Student: The target is a BRCT domain-containing protein from Clostridium.

Target sequence: MTEVMIDRVDSRNFNYDEGRKTLENEVVVFTGRGFTVRWELAQFARNCRAKVESTVTSRTTLLIVGEKPGGKLIKAKKMGCKIISCDDFYNILMGKDEENDIKEIELSLDILNI

Starting antibody Fv: VH: QVQLQESGPGLVKPSETLSLTCTVSGGSISNPNYFWGWIRQPPGKGLEWIGSISSFRLTTYNPSLKSRVTISVDTSKNQFSLKMNSMTAADTAVYYCARIHVIDLDYDSDNHIVYFDYWGQGTLVTVSS VL: QSALTQPPSVSGAPGQRVAISCTGSSAYISDDTYIHWYQQLPRTAPKLLIYGATNRPSGVPDRFSGSQSGTSASLVITGLQPEDEADYFCQSVDKETQVHVFGTGTKVTVL

The predicted pose of the binder on its target:
């Protein structure tokens, strides 16, 4: 079984088809507290066909940063991978950032000094 | 003081669909820290998790049952529901609804705990011709 | 074999100590995967007894304690009382699949 047989109901305001335009094939790591629990955040990313890993490595392409991030943020900055906030991730899931790419999201994080 | 109460028919004929509803009081079904689950227990036997649903309507199901099970939420009524198709005598059991507490232990690891902190009183469903 | 195995029964006299084991594969019991325990009194719904291997919710007496090491977990009841006669189930979640599993259950008999 690929994923559990998840009903991807658009009435929940998540649009995975639009989220995939940004997240498909990214290798994602989470750090800090997001808008829900970690493994649900991970599943939302997987629904967008991202790969989710627990540690930052040379494979990592995207770090998603919540509140009070730990050492993964330092490692991601050292390795130069793309970094977005968990709020940006939520907006990608909602389809609000469908026209933005990761580059524009990284600039937003730099302004916020994350 | 969250309370959960199952409702639905106690008798189902073979091949029919079971429909059960769980009414939640004393707390919101939309709270993101909680998921909502169905568990069953055949008479004199152990507990079997059927499936769970989150406030974001992400569902997970027991692989042995997944082809027959649908769990849904009605936030306006503060309820969640179970439908199970193609019932047989082997599905005779007490059906429980429960609240699932999900706690992340460390935001930089995948360490988390997930447990059933409040249960309904259960409803017996008998499958008989 | 069940994913989480418990002895079918244990017994003790009032005041004694009983222990209930729960064993399984590393997918269900490991340093990163915690066991929870439920008490089911006769003809009632299960009730949370221990979560996160060792934590007692409010209202659970301190004579109940849990521990976990390796692929094994244990629930210990000290000062056994007649009202402790019940079925006890362990539970965990497979961290990759999010599948919940319950142990096979243990009947505690107070002699």
């Amino acid at each position: 079984m690929t994923e559990v047989m998840i009903d991807r109901v658009d009435s929940r305001n998540f649009n995975y088809d639009e989220g995939r335009k940004t997240l498909e094939n990214e290798v994602v790591v989470f750090t800090g507290r997001g808008f829900t629990v970690r493994w649900e955040l991970a599943q939302f990313a997987r629904n967008c066909r991202a790969k989710v890993e627990s540690t930052v490595t040379s494979r990592t392409t995207l770090l998603i940063v919540g509140e009070k991030p730990g050492g993964k943020l330092i490692k991601a900055k050292k390795m130069g991978c793309k970094i977005i906030s968990c709020d940006d991730f939520y907006n990608i899931l909602m389809g609000k950032d469908e026209e933005n790419d990761i580059k524009e999201i990284e600039l937003s994080l730099d302004i916020l000094n994350i | 003081q969250v309370q959960l109460q199952e409702s639905g028919p106690g008798l189902v004929k073979p091949s029919e669909t079971l429909s059960l509803t769980c009414t939640v009081s004393g707390g919101s079904i939309s709270n993101p820290n909680y998921f909502w689950g169905w568990i069953r227990q055949p008479p004199g036997k152990g507990l079997e998790w059927i499936g769970s649903i989150s406030s974001f309507r992400l569902t997970t199901y027991n692989p042995s049952l997944k082809s027959r099970v649908t769990i849904s939420v009605d936030t306006s009524k503060n309820q969640f529901s179970l439908k199970m198709n193609s019932m047989t005598a082997a599905d005779t059991a007490v059906y429980y609804c429960a609240r699932i507490h999900v706690i992340d232990l460390d935001y930089d690891s995948d360490n988390h705990i997930v447990y059933f902190d409040y249960w309904g009183q259960g409803t017996l469903v008998t499958v008989s011709s | 074999q069940s994913a989480l195995t418990q002895p079918p029964s244990v017994s003790g006299a009032p005041g004694q100590r009983v222990a209930i084991s729960c064993t399984g594969s590393s997918a269900y019991i490991s340093d990163d995967t915690y066991i929870h325990w439920y008490q089911q009194l006769p003809r009632t719904a299960p009730k949370l007894l221990i979560y996160g291997a060792t934590n007692r919710p409010s209202g659970v007496p301190d004579r109940f304690s849990g521990s976990q090491s390796g692929t094994s977990a244990s629930l210990v009841i000290t000062g056994l009382q007649p009202e402790d006669e019940a079925d006890y189930f362990c539970q965990s979640v497979d961290k990759e699949t999010q599948v919940h599993v319950f142990g096979t259950g243990t009947k505690v008999t107070v002699l």

Tutor: All structures and binding changes here come from a model's predictions, not from measurements.

Student: What happens with H:V102G, H:D104S and H:Y107F together?

Tutor: They are predicted to be deleterious, so the starting design stays as the reference. H: and L: mark the heavy and light chains, numbered sequentially; unprefixed residues are the target's. In CDR-H3, H:Val102 and H:Asp104 rest against Val37, H:Asp104 hydrogen-bonds to the Arg38 backbone, and H:Tyr107 lies along Gly32 and Arg33. Shrinking the first two may uncover Val37, but the model cannot place the variant reliably.

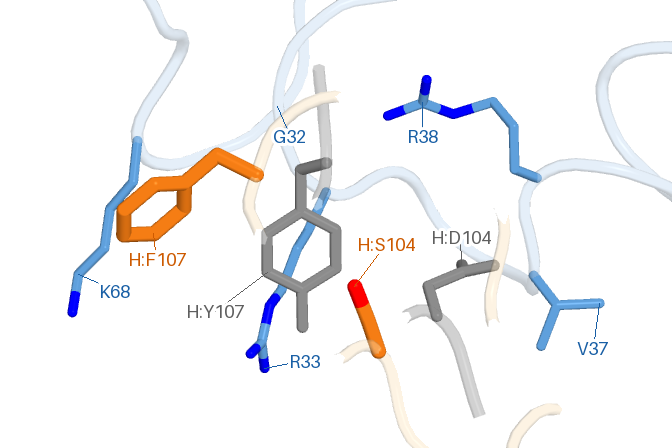
H:Y107F and H:D104S near Gly32, Arg33, Val37 and Arg38, with old side chains gray, new ones orange and target residues blue. The close-ups each come from a single predicted structure, whose polar contacts are dashed; the text counts only contacts that most of the models share.

Student: And H:S54D, H:S55Y and H:D110S?

Tutor: This variant is less likely to bind, by the model, and its position is uncertain. H:Ser54 in CDR-H2 hydrogen-bonds to Glu40, so aspartate there could bring like charges together. H:Ser55 has no stable partner, and H:Asp110 only grazes Arg38 and Ser54. None can be blamed individually.

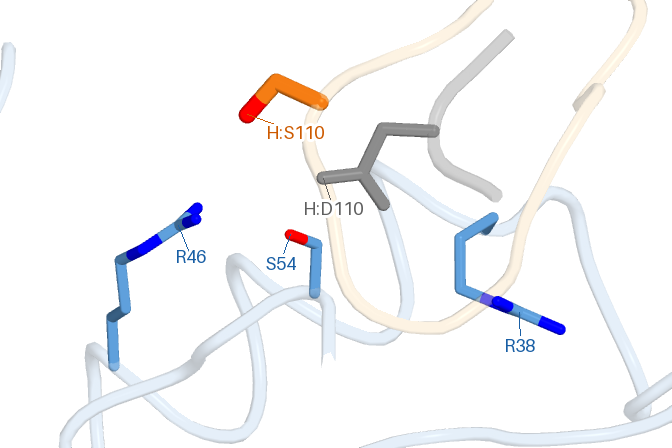
H:D110S overlaid on the reference pose, near Arg38, Arg46 and Ser54.

Student: What about H:Y61L, H:V114L and L:Q98R?

Tutor: The set is predicted to be neutral and is not kept. H:Leu61 stays off the target, H:Leu114 reaches Trp39, and L:Arg98 in CDR-L3 touches Trp39 as glutamine does. The antibody shifts, adding contacts with Thr31, Gly32 and Arg38 while H:Asp104 lets go of Val37 and Arg38. Gains and losses may cancel.

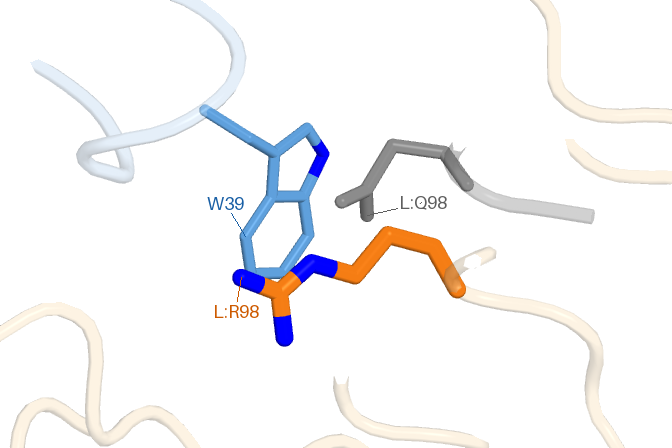
L:Q98R beside Trp39.

Student: How do H:P32E, H:L58P and H:D104F fare?

Tutor: They are predicted to be strongly deleterious, leaving no dependable pose. H:Leu58 lies against the helix bearing Glu40, Gln43 and Phe44, and proline could both lose that fit and distort CDR-H2. Phenylalanine cannot make H:Asp104's side-chain hydrogen bond, while H:Pro32 in CDR-H1 only brushes Phe35 and Thr36. Their shares of the damage are unknown.

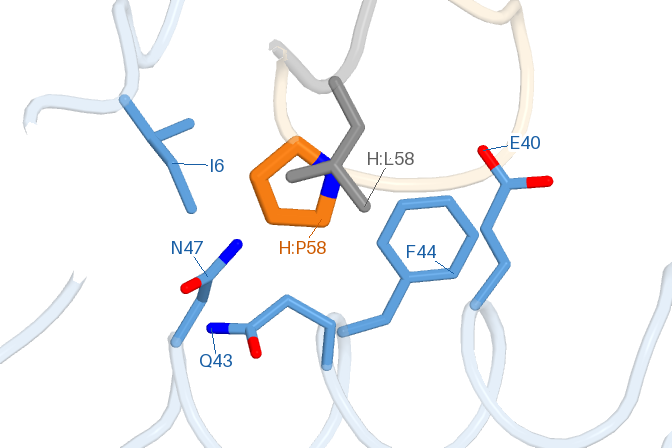
H:L58P overlaid on the reference pose, near Glu40, Gln43 and Phe44.

Student: What does L:Q98E do alone?

Tutor: It is predicted to be beneficial and enters the reference. Glutamate sits against Trp39 just as glutamine does. Elsewhere, H:Arg57 moves away from Arg12, which may ease repulsion between positive charges, but nothing at the mutated site explains the gain.

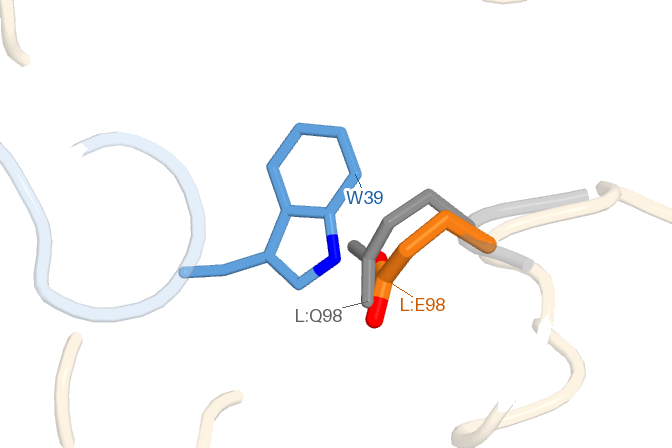
L:Q98E beside Trp39.

Student: Then H:S55W, H:Y107E and H:D108H?

Tutor: The model makes this variant much less likely to bind and cannot settle where it sits. H:Asp108 hydrogen-bonds to Thr31 and lies beside Lys72, where a negative charge plausibly suits better than histidine. Glutamate also removes H:Tyr107's ring from Gly32 and Arg33, and tryptophan adds bulk at H:55. Any of these could contribute.

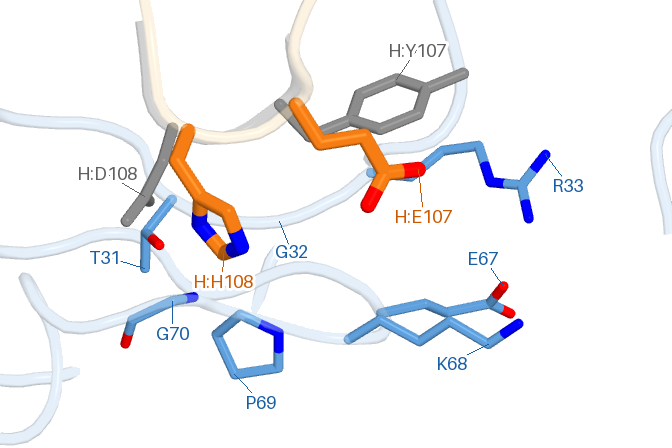
H:D108H and H:Y107E overlaid on the reference pose, near Thr31, Gly32, Arg33 and Gly70.

Student: What comes of H:D104E?

Tutor: It is predicted to be deleterious and is dropped. Glutamate keeps the Val37 contact and the hydrogen bond to the Arg38 backbone, and H:Arg57 newly meets Asp10. The contacts do not explain the loss; perhaps the longer side chain fits the same space less comfortably.

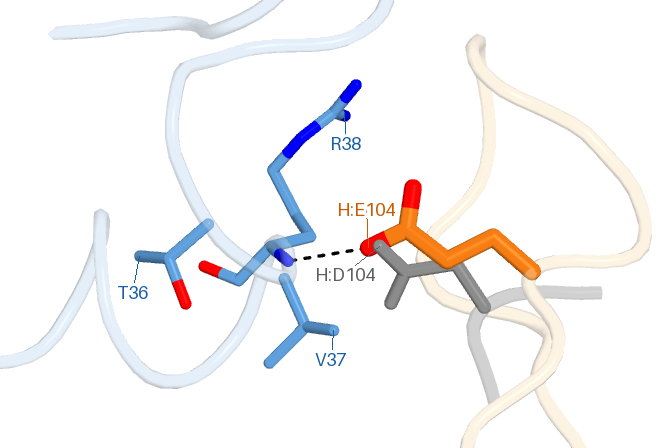
H:D104E beside Thr36, Val37 and Arg38.

Student: And H:S55Q?

Tutor: The design is more likely to bind, by the model, so this joins L:Q98E in the reference. Serine has no lasting target contact, whereas the longer glutamine just reaches Arg12. An uncharged polar group may suit that edge, though so faint a touch is a thin explanation.

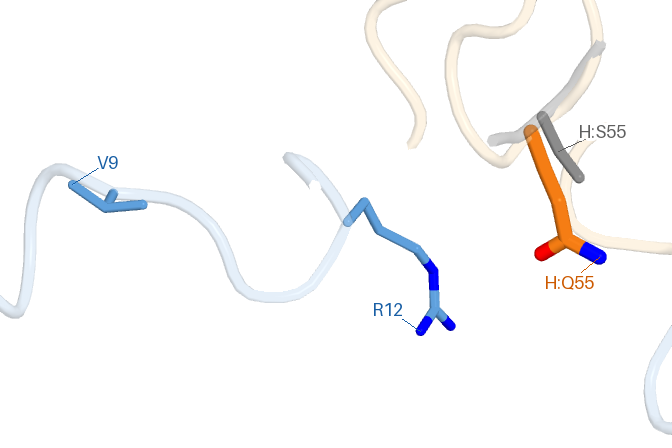
H:S55Q near Val9 and Arg12.

Student: What follows from H:F56W, H:L58F and H:D108Q?

Tutor: Together they are predicted to be highly deleterious, with no trustworthy placement. H:Phe56 nestles among Arg12, Phe14, Phe35, Thr36 and Phe44, and H:Leu58 shares Phe44 with it. Enlarging both may overcrowd this patch, while glutamine at H:108 removes the negative charge near Lys72. The step cannot separate these effects.

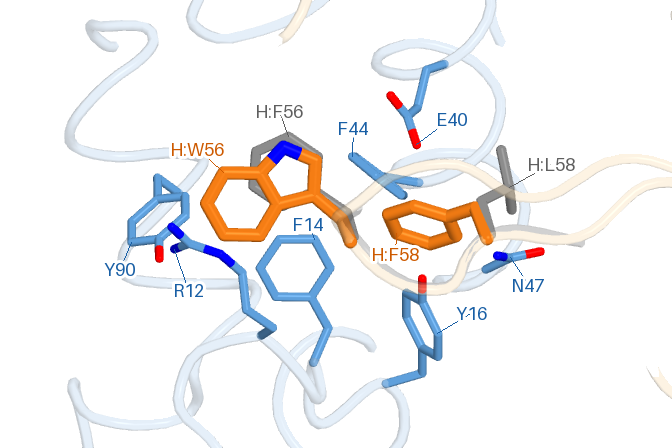
H:F56W and H:L58F overlaid on the reference pose, near Phe14, Glu40 and Phe44.

Student: What about H:F56L by itself?

Tutor: That makes the design far less likely to bind, by the model. Leucine keeps Thr36 and Phe44 but loses Arg12, Phe14 and Phe35, and H:Arg57 again approaches Arg12. New contacts with Val9 and Glu40, backbone hydrogen bonds to Ser11 and a salt bridge from H:Asp110 to Arg38 do not compensate. I infer that phenylalanine's flat ring fits this aromatic cluster in a way leucine cannot.

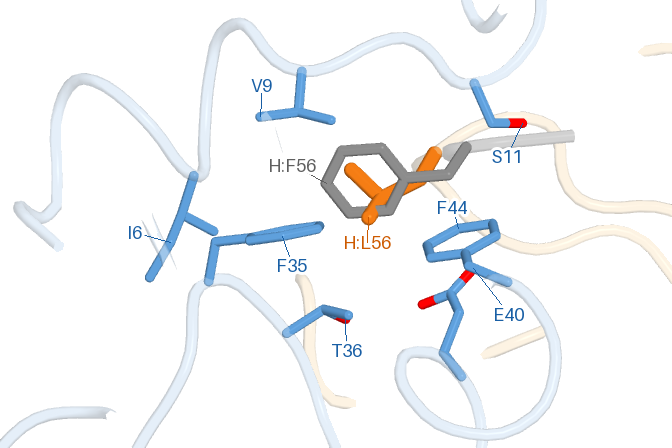
H:F56L among Val9, Ser11, Phe35, Thr36, Glu40 and Phe44.

Student: How about H:Y107I, H:D108E and L:E98M?

Tutor: The combination is predicted to be beneficial, and all three enter the reference. H:Ile107 gives up tyrosine's contacts with Gly32 but keeps Arg33 and the backbone hydrogen bond to Arg38, now also leaning against that residue. H:Glu108 retains the Thr31 hydrogen bond, adds one to the Gly32 backbone and forms a salt bridge with Lys72, plausibly through its longer reach. L:Met98 offers Trp39 a nonpolar neighbor. Nearby, H:Asp110 pairs with Arg38 as H:Asp104 eases off it. No single mutation can take the credit.

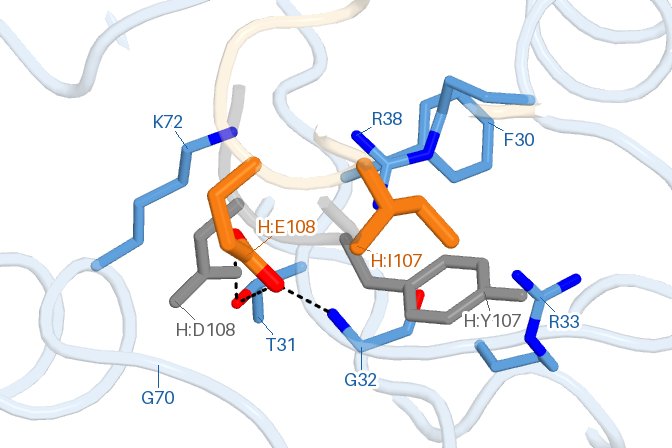
H:D108E and H:Y107I among Thr31, Gly32, Arg33, Arg38 and Lys72.

Student: What do H:R57T, H:L58I and L:T97G give?

Tutor: A variant less likely to bind, by the model, so the reference stands. H:Ile58 meets the same Trp39, Glu40, Gln43 and Phe44 as leucine, and H:57 and L:97 remain marginal. Contacts even appear elsewhere, including a salt bridge from H:Glu108 to Arg38, so they do not account for the decline. Isoleucine's branching or glycine's flexibility might.

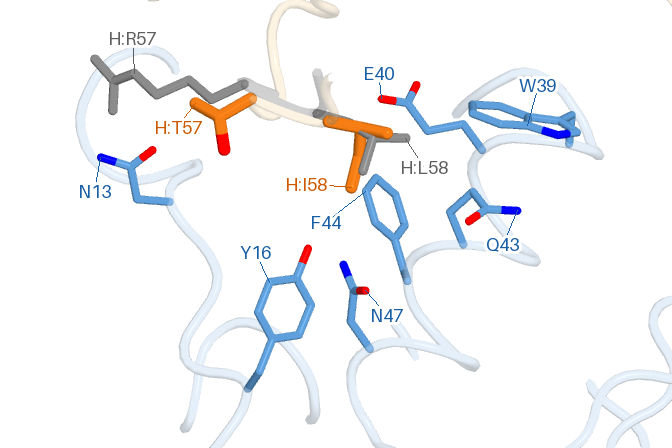
H:L58I and H:R57T near Asn13, Trp39, Glu40, Gln43 and Phe44.

Student: And H:P32R?

Tutor: It is predicted to be neutral, and proline stays. Arginine keeps proline's Thr36 contact, extends to Arg33 and Phe35, and hydrogen-bonds to the Gly34 backbone. However, its charge sits near that of Arg33, and H:Thr60 loses Trp39, which may offset the gains.

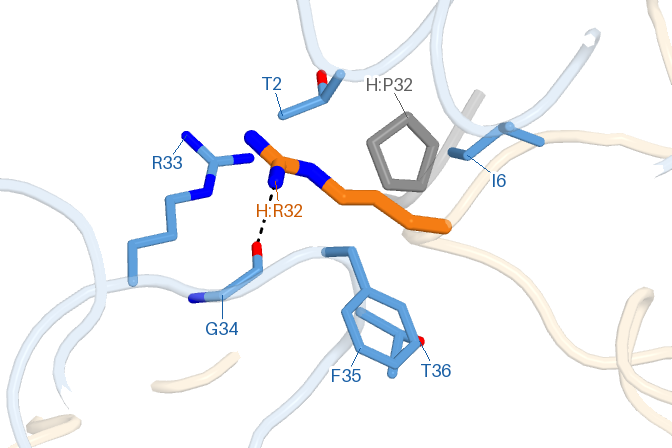
H:P32R beside Arg33, Gly34, Phe35 and Thr36.

Student: What does H:R57S do?

Tutor: By the model, the design is about as likely to bind, and the reference is unchanged. Arginine only skims Asp10, Arg12 and Asn13, and serine skims Arg12, so this side chain seems to contribute little. That also suggests, without proving it, that losing arginine is not what hurts the H:R57T combination.

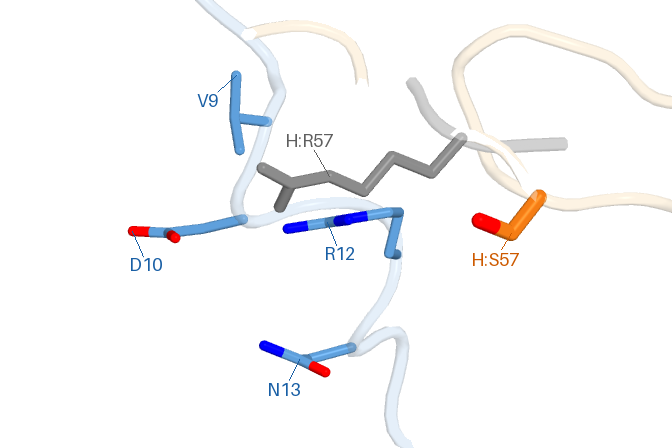
H:R57S near Asp10, Arg12 and Asn13.

Student: And H:I107W, L:E96N and L:T97W?

Tutor: They are predicted to be strongly deleterious and are discarded. H:Trp107 keeps Arg33 and the backbone hydrogen bond to Arg38, but lies against Gly32 instead of Arg38. In CDR-L3, L:Asn96 loses the backbone hydrogen bond that glutamate makes to Trp39, and L:Trp97 lacks even threonine's light touch there. A looser hold on Arg38 and Trp39 may be responsible.

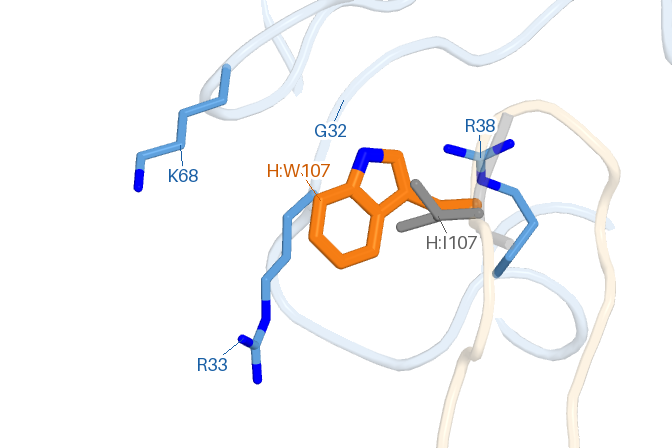
H:I107W near Gly32, Arg33 and Arg38.

Student: Which design comes out best overall?

Tutor: The one carrying H:S55Q, H:Y107I, H:D108E and L:Q98M, the last reached by way of glutamate. By the model, it is far more likely to bind than the start, and its interface is predicted with confidence.

Final sequence: VH: QVQLQESGPGLVKPSETLSLTCTVSGGSISNPNYFWGWIRQPPGKGLEWIGSISQFRLTTYNPSLKSRVTISVDTSKNQFSLKMNSMTAADTAVYYCARIHVIDLDIESDNHIVYFDYWGQGTLVTVSS VL: QSALTQPPSVSGAPGQRVAISCTGSSAYISDDTYIHWYQQLPRTAPKLLIYGATNRPSGVPDRFSGSQSGTSASLVITGLQPEDEADYFCQSVDKETMVHVFGTGTKVTVL

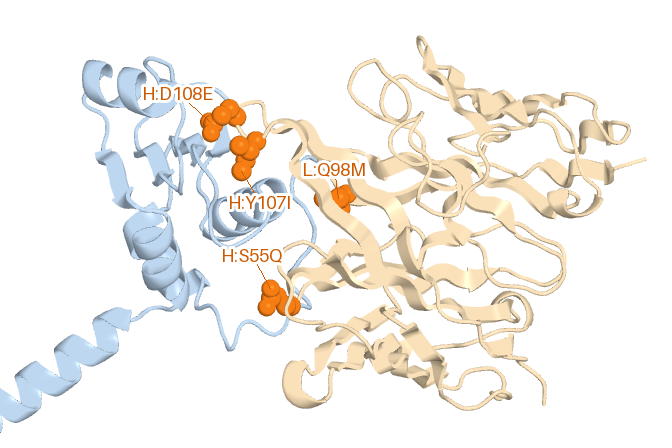
The final complex, with the target pale blue, the antibody pale orange and side chains that differ from the start as orange spheres.

Student: So what does this target want from a binder?

Tutor: The predictions favor phenylalanine at H:56 among Phe14, Phe35 and Phe44, with leucine at H:58 against the neighboring helix and serine at H:54 hydrogen-bonding to Glu40. They favor covering Val37 with H:Phe35, H:Val102 and a short aspartate at H:104, and surrounding Trp39 with H:Phe35, H:Thr60, H:His112, L:Met98 and the backbone of L:Glu96.

The target's basic residues are matched by acidic ones, H:Glu108 for Lys72 and H:Asp110 for Arg38, with nonpolar H:Ile107 against Arg33 and Arg38, although that arrangement's benefit appears only in combination. Glutamine is favored over serine at H:55, while H:32 and H:57 tolerate some change.

The clearest things to avoid are leucine at H:56 and glutamate at H:104. Removing the acid at H:108, replacing H:Leu58 and introducing tryptophans also fare poorly, but only alongside other mutations, so those warnings are less certain.